# Design review: a nanobody against a DUF86 protein

The target is a DUF86 domain-containing protein from Microbacteriaceae. All structures and binding effects described here are computed predictions, not experimental measurements.

Target sequence: MSFEPVPRRDAADRPRHDLANLQDELRRIERRLEERVVGGDRAVFLDGSDSYDAASMAVVRLHGVLERREYAFLLDAVSDTEMRAISTIRNTVSHGGYRSMDDESFWETATLQLPDLVLRLIARADAEPGASGR

Starting nanobody: QVQLQESGGGLVQAGGSLRLSCAASGITSSNKQMAWYRQTPGKQRERIAIILSNGRTFYVDSVKGRFTISRDDAKNTMYLQMNSLIPEDTAVYYCNLYVKSRDDWESFWGRGTQVTVSS

Backbone model:
């Protein structure tokens, strides 16, 4: 004779829900970079352009993901240099300091470094125990 | 030491095709992105095509649909297939390798190859 206990609705379900939300957010950031930023022309990458705004928002969202305690496991896949660059850009964007932005460095970060980082984060999140196939 | 060598440039009539190659040596990292740039006199280098580490490719509008970037990782070689060439494609073409090592990114450049499209 076997028993089938009723599944608990508790903190165990919360980490699965949090992980699925993370996977969705990381893929949204990836699509934003790939569709609106990576293929862009450096000459039009200026404050107020579509690609510049998309890159700024991608950094803001990525910073938001990396600062959350429930996602701290992601930091294994992020270098100190990358974290400082993300934080610097996010602070500049959030405080309206676009005049102090190094646009060449930002373009390089947004079109080359961030696409690689986001792919590493997606792979890390997908490998976490409890991840669903997205 | 990383070295890049472009080949395949030359003179071609408008409407013609060329295939550029970029052979890379001295690469020890698999985490790399590769791109083609071009430059006309008096203008800044323009990135026209890129292939990311995941193999996805992106192009500027002026070459989209006519140029195709690809790579052969076994040979450490990148290619640019250039079809339906127009005189405005006349430029020096450079290959670029962008590699992550430990805590930093490093960019390497070839010497360039001239493409000339006659009308």
């Amino acid at each position: 004779m076997s028993f089938e206990p009723v599944p608990r609705r508790d903190a165990a379900d919360r980490p699965r829900h949090d992980l699925a939300n993370l996977q969705d957010e990381l893929r949204r950031i990836e699509r934003r970079l790939e569709e609106r930023v990576v293929g862009g022309d450096r000459a039009v990458f200026l404050d107020g352009s579509d690609s510049y705004d998309a890159a700024s928002m991608a950094v803001v969202r990525l910073h938001g993901v990396l600062e959350r305690r429930e996602y701290a496991f992601l930091l294994d896949a992020v270098s100190d240099t990358e974290m400082r660059a993300i934080s610097t850009i996010r602070n500049t964007v959030s405080h309206g300091g676009y005049r102090s932005m190094d646009d060449e460095s930002f373009w390089e970060t947004a079109t080359l470094q961030l696409p690689d980082l986001v792919l590493r984060l997606i792979a890390r999140a997908d490998a976490e125990p409890g991840a669903s196939g997205r | 030491q990383v070295q890049l060598q472009e080949s395949g440039g030359g003179l071609v009539q408008a409407g013609g095709s060329l295939r550029l190659s970029c052979a890379a040596s001295g690469i020890t990292s698999s985490n790399k992105q590769m791109a083609w740039y071009r430059q006309t006199p008096g203008k800044q280098r323009e990135r026209i095509a890129i292939i990311l580490s995941n193999g996805r490719t992106f192009y500027v509008d002026s070459v989209k649909g006519r140029f195709t970037i690809s790579r052969d990782d076994a040979k450490n070689t990148m290619y640019l297939q250039m079809n339906s060439l127009i005189p405005e494609d006349t430029a020096v073409y450079y290959c670029n390798l962008y590699v992550k090592s430990r805590d930093d990114w490093e960019s390497f450049w070839g010497r360039g190859t001239q493409v000339t499209v006659s009308s």

Numbering runs sequentially along each chain and follows no antibody scheme.

The starting design sits on a largely helical surface. In CDR1, Gln33 hydrogen-bonds to the backbone of target Leu112. In CDR2, Arg56 forms a salt bridge with target Glu34, Phe58 rests against target Glu34 and Val38, and Asn54 meets target Leu119. CDR3 places Tyr98, Lys100 and Trp105 along the target stretch from Glu108 to Arg120. Framework Arg47 lies against target Trp107 and hydrogen-bonds to target Thr111.

Each candidate is compared with the parent sequence, meaning the best design so far.

## CDR3 and the charged patch around target Arg120

The first replacement is K100R, at a lysine that lies against target Arg120 despite their shared positive charge. The predicted outcome for binding is an improvement, and Arg100 is kept. Arginine has the same contact and the same charge conflict, so the contacts do not explain the gain.

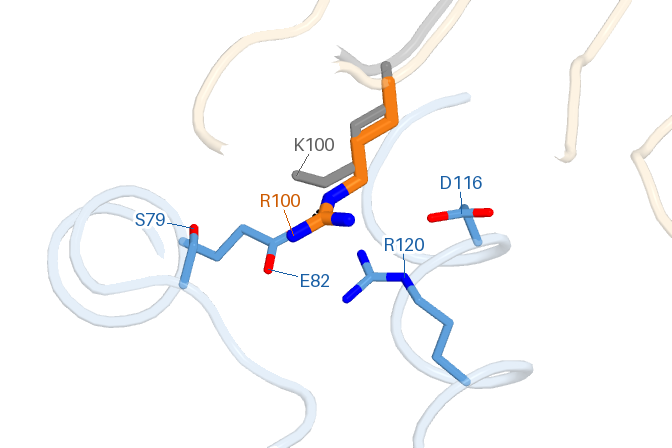
K100R, with the old side chain gray, the new one orange, and target Ser79, Glu82, Asp116 and Arg120 blue. Throughout, dashed lines are the polar contacts of just the one model drawn; the discussion ignores those that don't recur across predictions.

Binder Tyr98 contacts target Leu112 and hydrogen-bonds to Gln113, binder Trp105 covers target Gln113 and Asp116, and binder Glu106 has no steady partner. Introduce Y98F+W105Y+E106Q and what you get is an improvement in modelled binding, so all three carry forward. Phe98 keeps the packing without the hydrogen bond, and Gln106 stays free. Tyr105 hydrogen-bonds to target Glu82, Asp116, Arg120 and the Gln113 backbone. A hydroxyl that both donates and accepts plausibly suits this mixed-charge patch, although no replacement is isolated here.

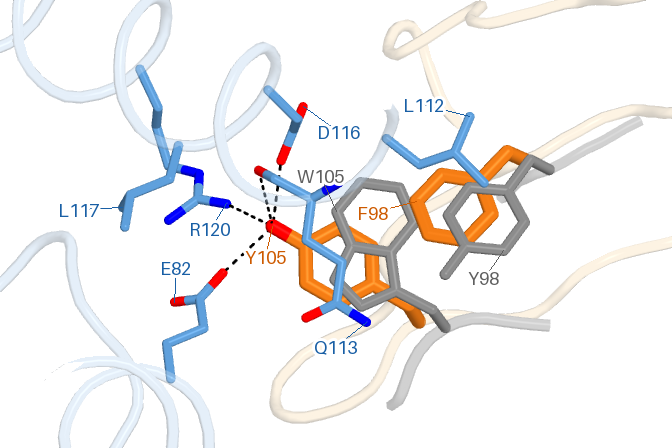
W105Y and Y98F beside target Glu82, Leu112, Gln113, Asp116 and Arg120.

## CDR2 and its surroundings

L52H+Y59S+Y105L alters a leucine lying against target Glu34 and Pro115, a tyrosine grazing target Gly39, and the hydrogen-bonding Tyr105. Upon these replacements, the complex is predicted to form far less readily, and the parent sequence stands. No reliable pose emerges. Leucine cannot supply the tyrosine's hydrogen bonds, but either other change could also be responsible.

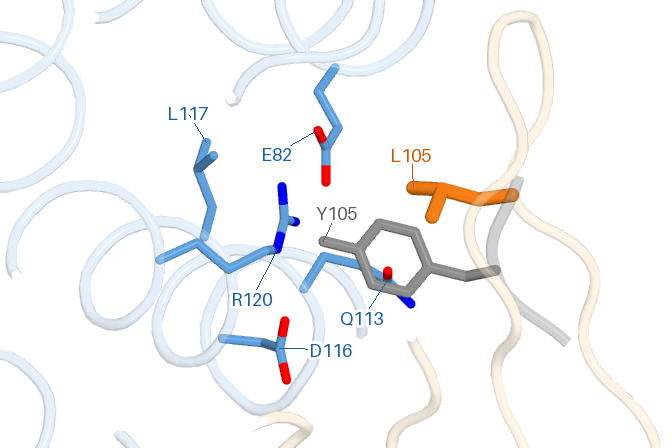
Y105L with target Glu82, Gln113, Asp116 and Arg120.

The next change is T57P, at a threonine with no lasting target contact. The computed outcome for binding is an improvement, and Pro57 joins the parent sequence. Proline makes no steady contact either. It may stiffen the backbone between binder Arg56 and Phe58, but the contacts themselves offer no explanation.

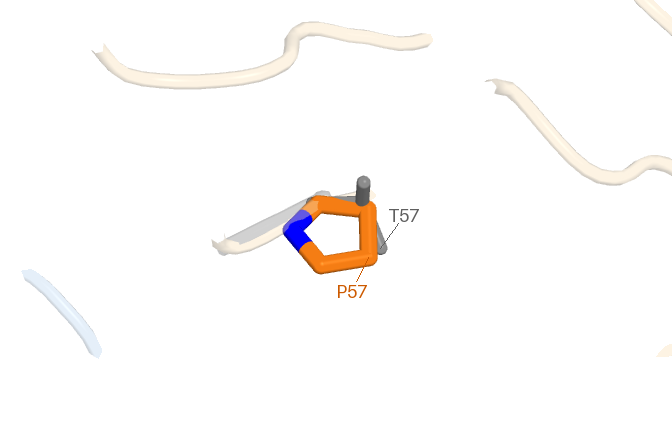
T57P, with no target residue near enough to be drawn.

## CDR3 and CDR1 side chains

In the parent sequence, Arg100 now forms a salt bridge with target Glu82 while still lying against Arg120. Introduce R100L and what you get is a decline in predicted binding, so arginine stays. Leucine only brushes target Glu82, Asp116 and Arg120. Binder Val60 gains contact with target Asp41, and binder Tyr105 with target Glu82, but losing the salt bridge probably outweighs both these gains and the relief from repulsion.

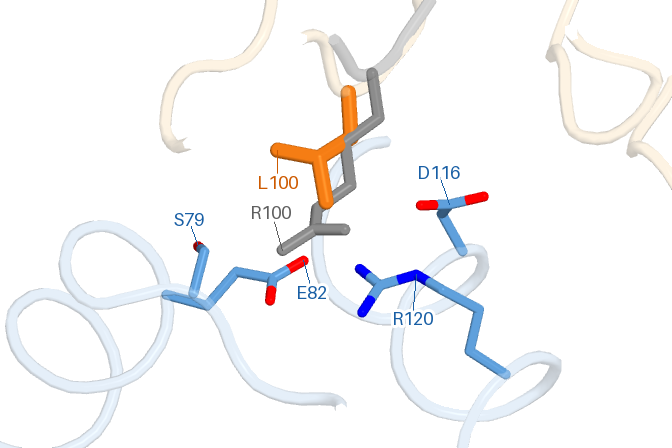
R100L near target Ser79, Glu82, Asp116 and Arg120.

Binder Lys32 has no steady contact with the target. Upon K32Y, the complex is expected to form about as readily, and the replacement is not kept. Tyrosine also finds no partner, which suggests that this side chain lies outside the interface.

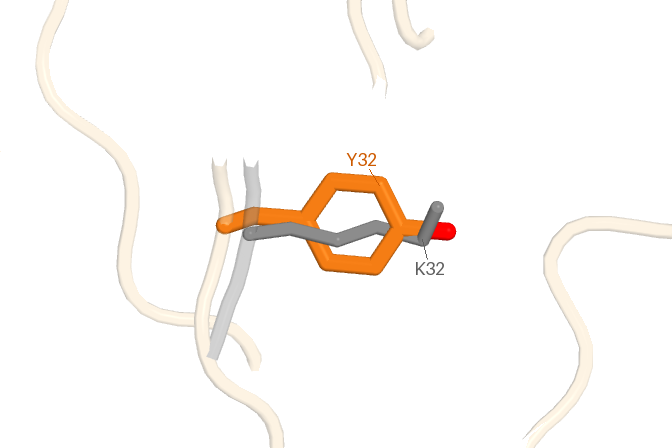
K32Y, with no target residue within drawing range.

Q33N+F58N+R100W changes three contacts together: the hydrogen bond to the target Leu112 backbone, the ring against target Glu34 and Val38, and the salt bridge to target Glu82. The predicted outcome for binding is a large decline, and the candidate is dropped. The nanobody adopts a different pose. Asn33 skims target Leu75, Asn58 hydrogen-bonds to target Asp76, and Trp100 lies among target His63, Leu66, Met83 and Ile86. Losing several anchors at once may leave too little to hold the original arrangement.

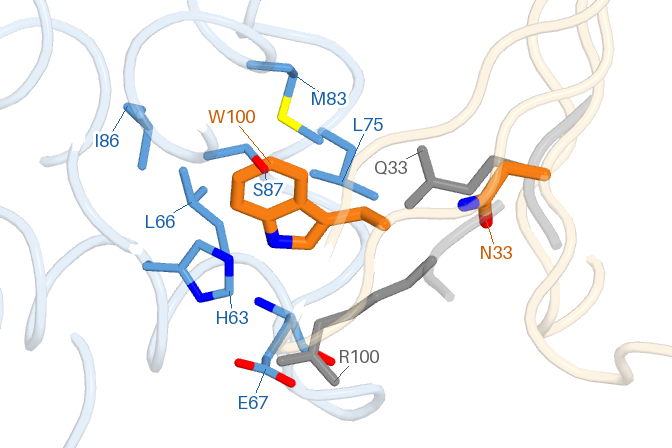
R100W and Q33N near target His63, Leu66, Leu75, Met83 and Ile86, with the parent laid onto the candidate's pose.

## CDR2 against target Glu34 and Val38

Binder Leu52 fits against target Glu34 and Pro115. Introduce L52Y and modelled binding falls sharply, so leucine is retained. The model gives no dependable pose. A tyrosine ring may be too bulky or too polar for this spot, a reading consistent with the earlier candidate containing His52.

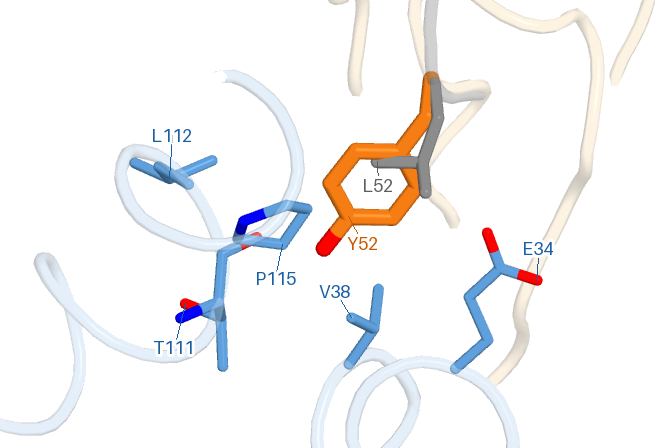
L52Y laid onto the parent's pose, beside target Glu34, Val38 and Pro115.

Binder Phe58 rests on target Glu34 and Val38. Upon F58Y, the complex is predicted to form about as readily, and phenylalanine stays. Tyrosine preserves both contacts and adds a hydrogen bond to Glu34, while binder Arg56 gains a salt bridge to target Glu30. These polar bonds may only repay the cost of displacing water.

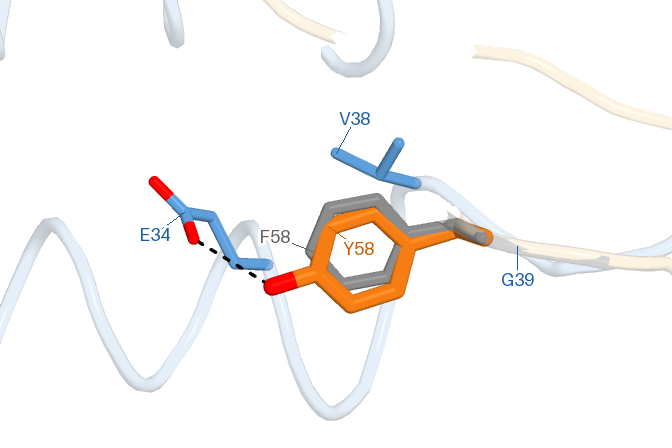
F58Y with target Glu34, Val38 and Gly39.

Next comes I50L+R56Y+F98G. Ile50 lightly touches target Val38, Thr111 and Leu112, Arg56 pairs with target Glu34, and Phe98 covers target Leu112 and Gln113. The computed outcome for binding is a steep decline, with no trustworthy pose, and nothing is kept. Removing both a charge pair and an aromatic surface is a likely cause, though the three effects cannot be separated.

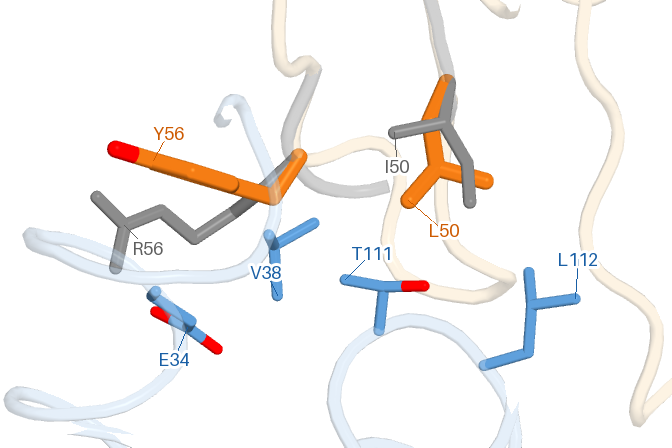
R56Y and I50L laid onto the parent's pose, near target Glu34, Val38, Thr111 and Leu112.

## Along the target helix from Leu112 to Arg120

Binder Asn54 hydrogen-bonds to target Glu34 and touches Leu119, Phe98 lies on target Leu112 and Gln113, and Tyr105 bonds to the charged patch. Introduce N54G+F98Y+Y105W and what you get is a decline in expected binding, leaving the parent sequence unchanged. Gly54 scarcely reaches Leu119, Tyr98 regains its bond to Gln113, and Trp105 packs without hydrogen bonds. Binder Arg100 switches its salt bridge from target Glu82 to Asp116, and binder Leu52 loses target Glu34. The missing polar bonds at positions 54 and 105 plausibly contribute.

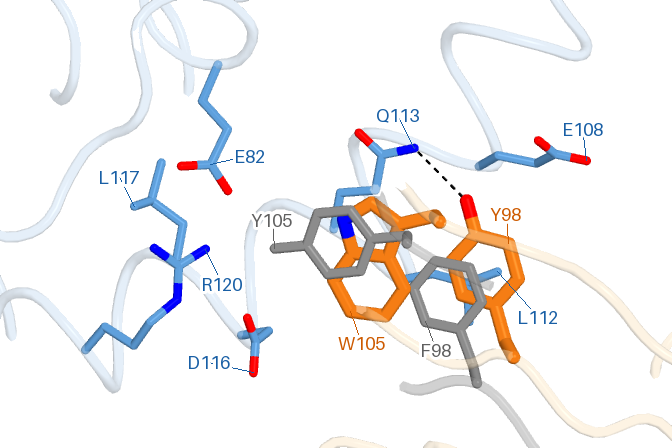
Y105W and F98Y beside target Glu82, Leu112, Gln113, Asp116 and Arg120.

Q33H+F58K+R100Y replaces the binder's partners for the Leu112 backbone, for Glu34 and Val38, and for Glu82 and Arg120 on the target. Upon this change, the modelled complex forms far less readily, and the candidate is set aside. His33 bonds to the target Asp116 backbone instead, while Lys58 keeps the packing and bonds to the target Glu34 backbone. Tyr100 touches Glu82 and Arg120 without a salt bridge, and binder Leu52 loses target Pro115. The new contacts apparently cannot make up for the old ones.

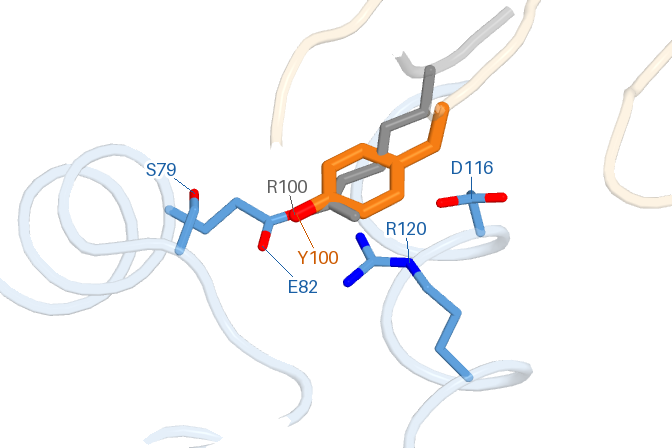
R100Y near target Ser79, Glu82, Asp116 and Arg120.

The candidate Q33K+R100K+Y105F alters the glutamine bonded to target Leu112 and both residues bonded to target Glu82. The predicted outcome for binding is a large decline, and the parent sequence stays. There is no reliable pose to inspect. Phenylalanine lacks the tyrosine hydroxyl and Lys100 reverses an earlier gain, but a charge at position 33 could matter too.

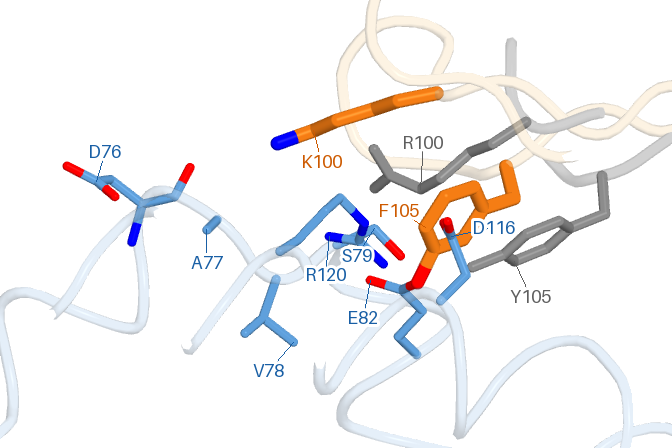
Y105F and R100K with target Ser79, Glu82, Asp116 and Arg120.

Binder Asp104 has no steady partner, whereas Gln33 and Arg100 engage target Leu112 and Glu82. Introduce Q33T+R100L+D104E and computed binding declines, so none is adopted. Thr33 only grazes Leu112, Leu100 skims target Ser79, Glu82 and Arg120, and Glu104 stays free. Binder Ile50, Asp103 and Tyr105 gain contacts with target Val38, Thr81 and Glu82, respectively. These seem insufficient to offset the lost bonds, and R100L is already unfavorable alone.

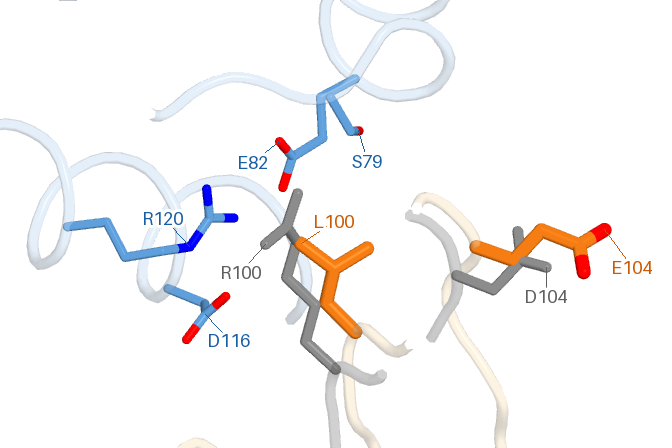
R100L and D104E near target Ser79, Glu82, Asp116 and Arg120.

Q33W changes only the glutamine that hydrogen-bonds to the target Leu112 backbone. Upon this replacement, the complex is predicted to form far less readily, and glutamine remains. The model settles on no clear pose. Tryptophan is probably too large here. The candidates with Asn, His, Lys or Thr also lose ground, which hints that glutamine's reach and amide both matter, although each carries other replacements.

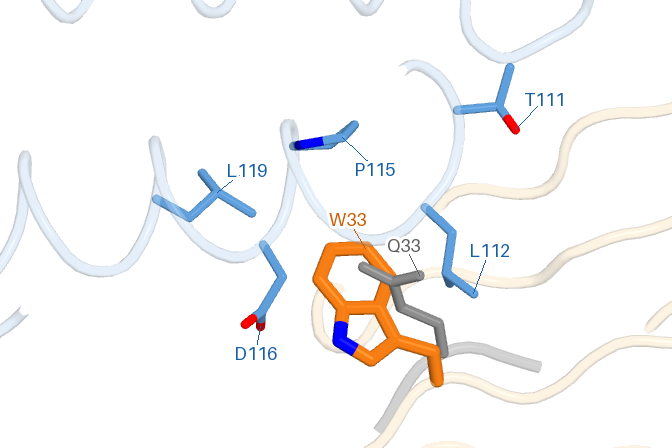
Q33W with target Thr111, Leu112, Pro115, Asp116 and Leu119.

F98Y restores a hydroxyl to the ring lying on target Leu112 and Gln113. The predicted outcome for binding is essentially no change, and Phe98 stays. Tyrosine keeps the packing, extends it to target Glu108, and hydrogen-bonds to Glu108 and Gln113. The ring therefore seems to matter more than the hydroxyl, suggesting that other replacements drive the earlier results involving this swap.

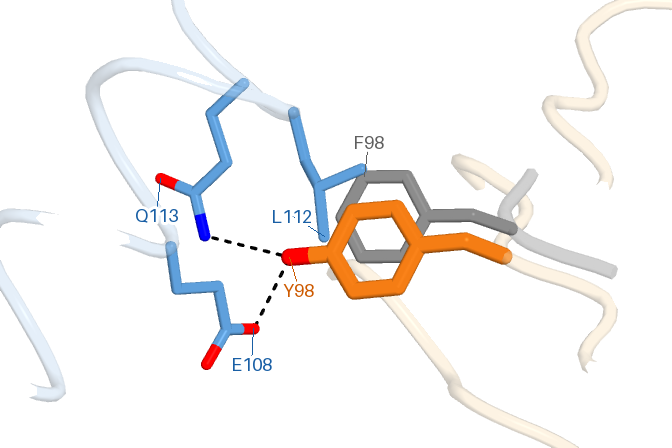
F98Y beside target Glu108, Leu112 and Gln113.

## The whole interface

The best design carries T57P+Y98F+K100R+W105Y+E106Q. It is predicted to bind far better than the starting design, and its interface is modelled with confidence.

Final sequence: QVQLQESGGGLVQAGGSLRLSCAASGITSSNKQMAWYRQTPGKQRERIAIILSNGRPFYVDSVKGRFTISRDDAKNTMYLQMNSLIPEDTAVYYCNLFVRSRDDYQSFWGRGTQVTVSS

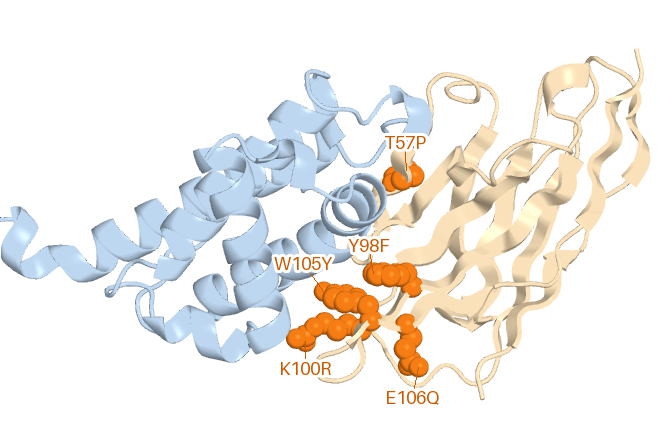
The final complex, with the target pale blue, the binder pale orange, and side chains that differ from the start as orange spheres.

At the target's Glu82, Asp116 and Arg120 patch, the predictions favor side chains that combine packing with polar bonds, namely binder Tyr105 and Arg100. Near target Leu112 and Gln113, they favor Gln33 for its backbone hydrogen bond and either Phe or Tyr at binder position 98. Around target Glu34 and Val38, the favored binder has a compact Leu52 and Phe or Tyr at 58, with Pro57 helping without steady contact. Binder Arg47, Asn54 and Arg56 also supply polar contacts, though none is tested alone.

The predictions argue against bulky aromatics at binder positions 33 and 52, against trading Arg100 for leucine, and against removing several anchors together. Extra hydroxyls at 58 or 98 add hydrogen bonds with no clear gain in predicted binding.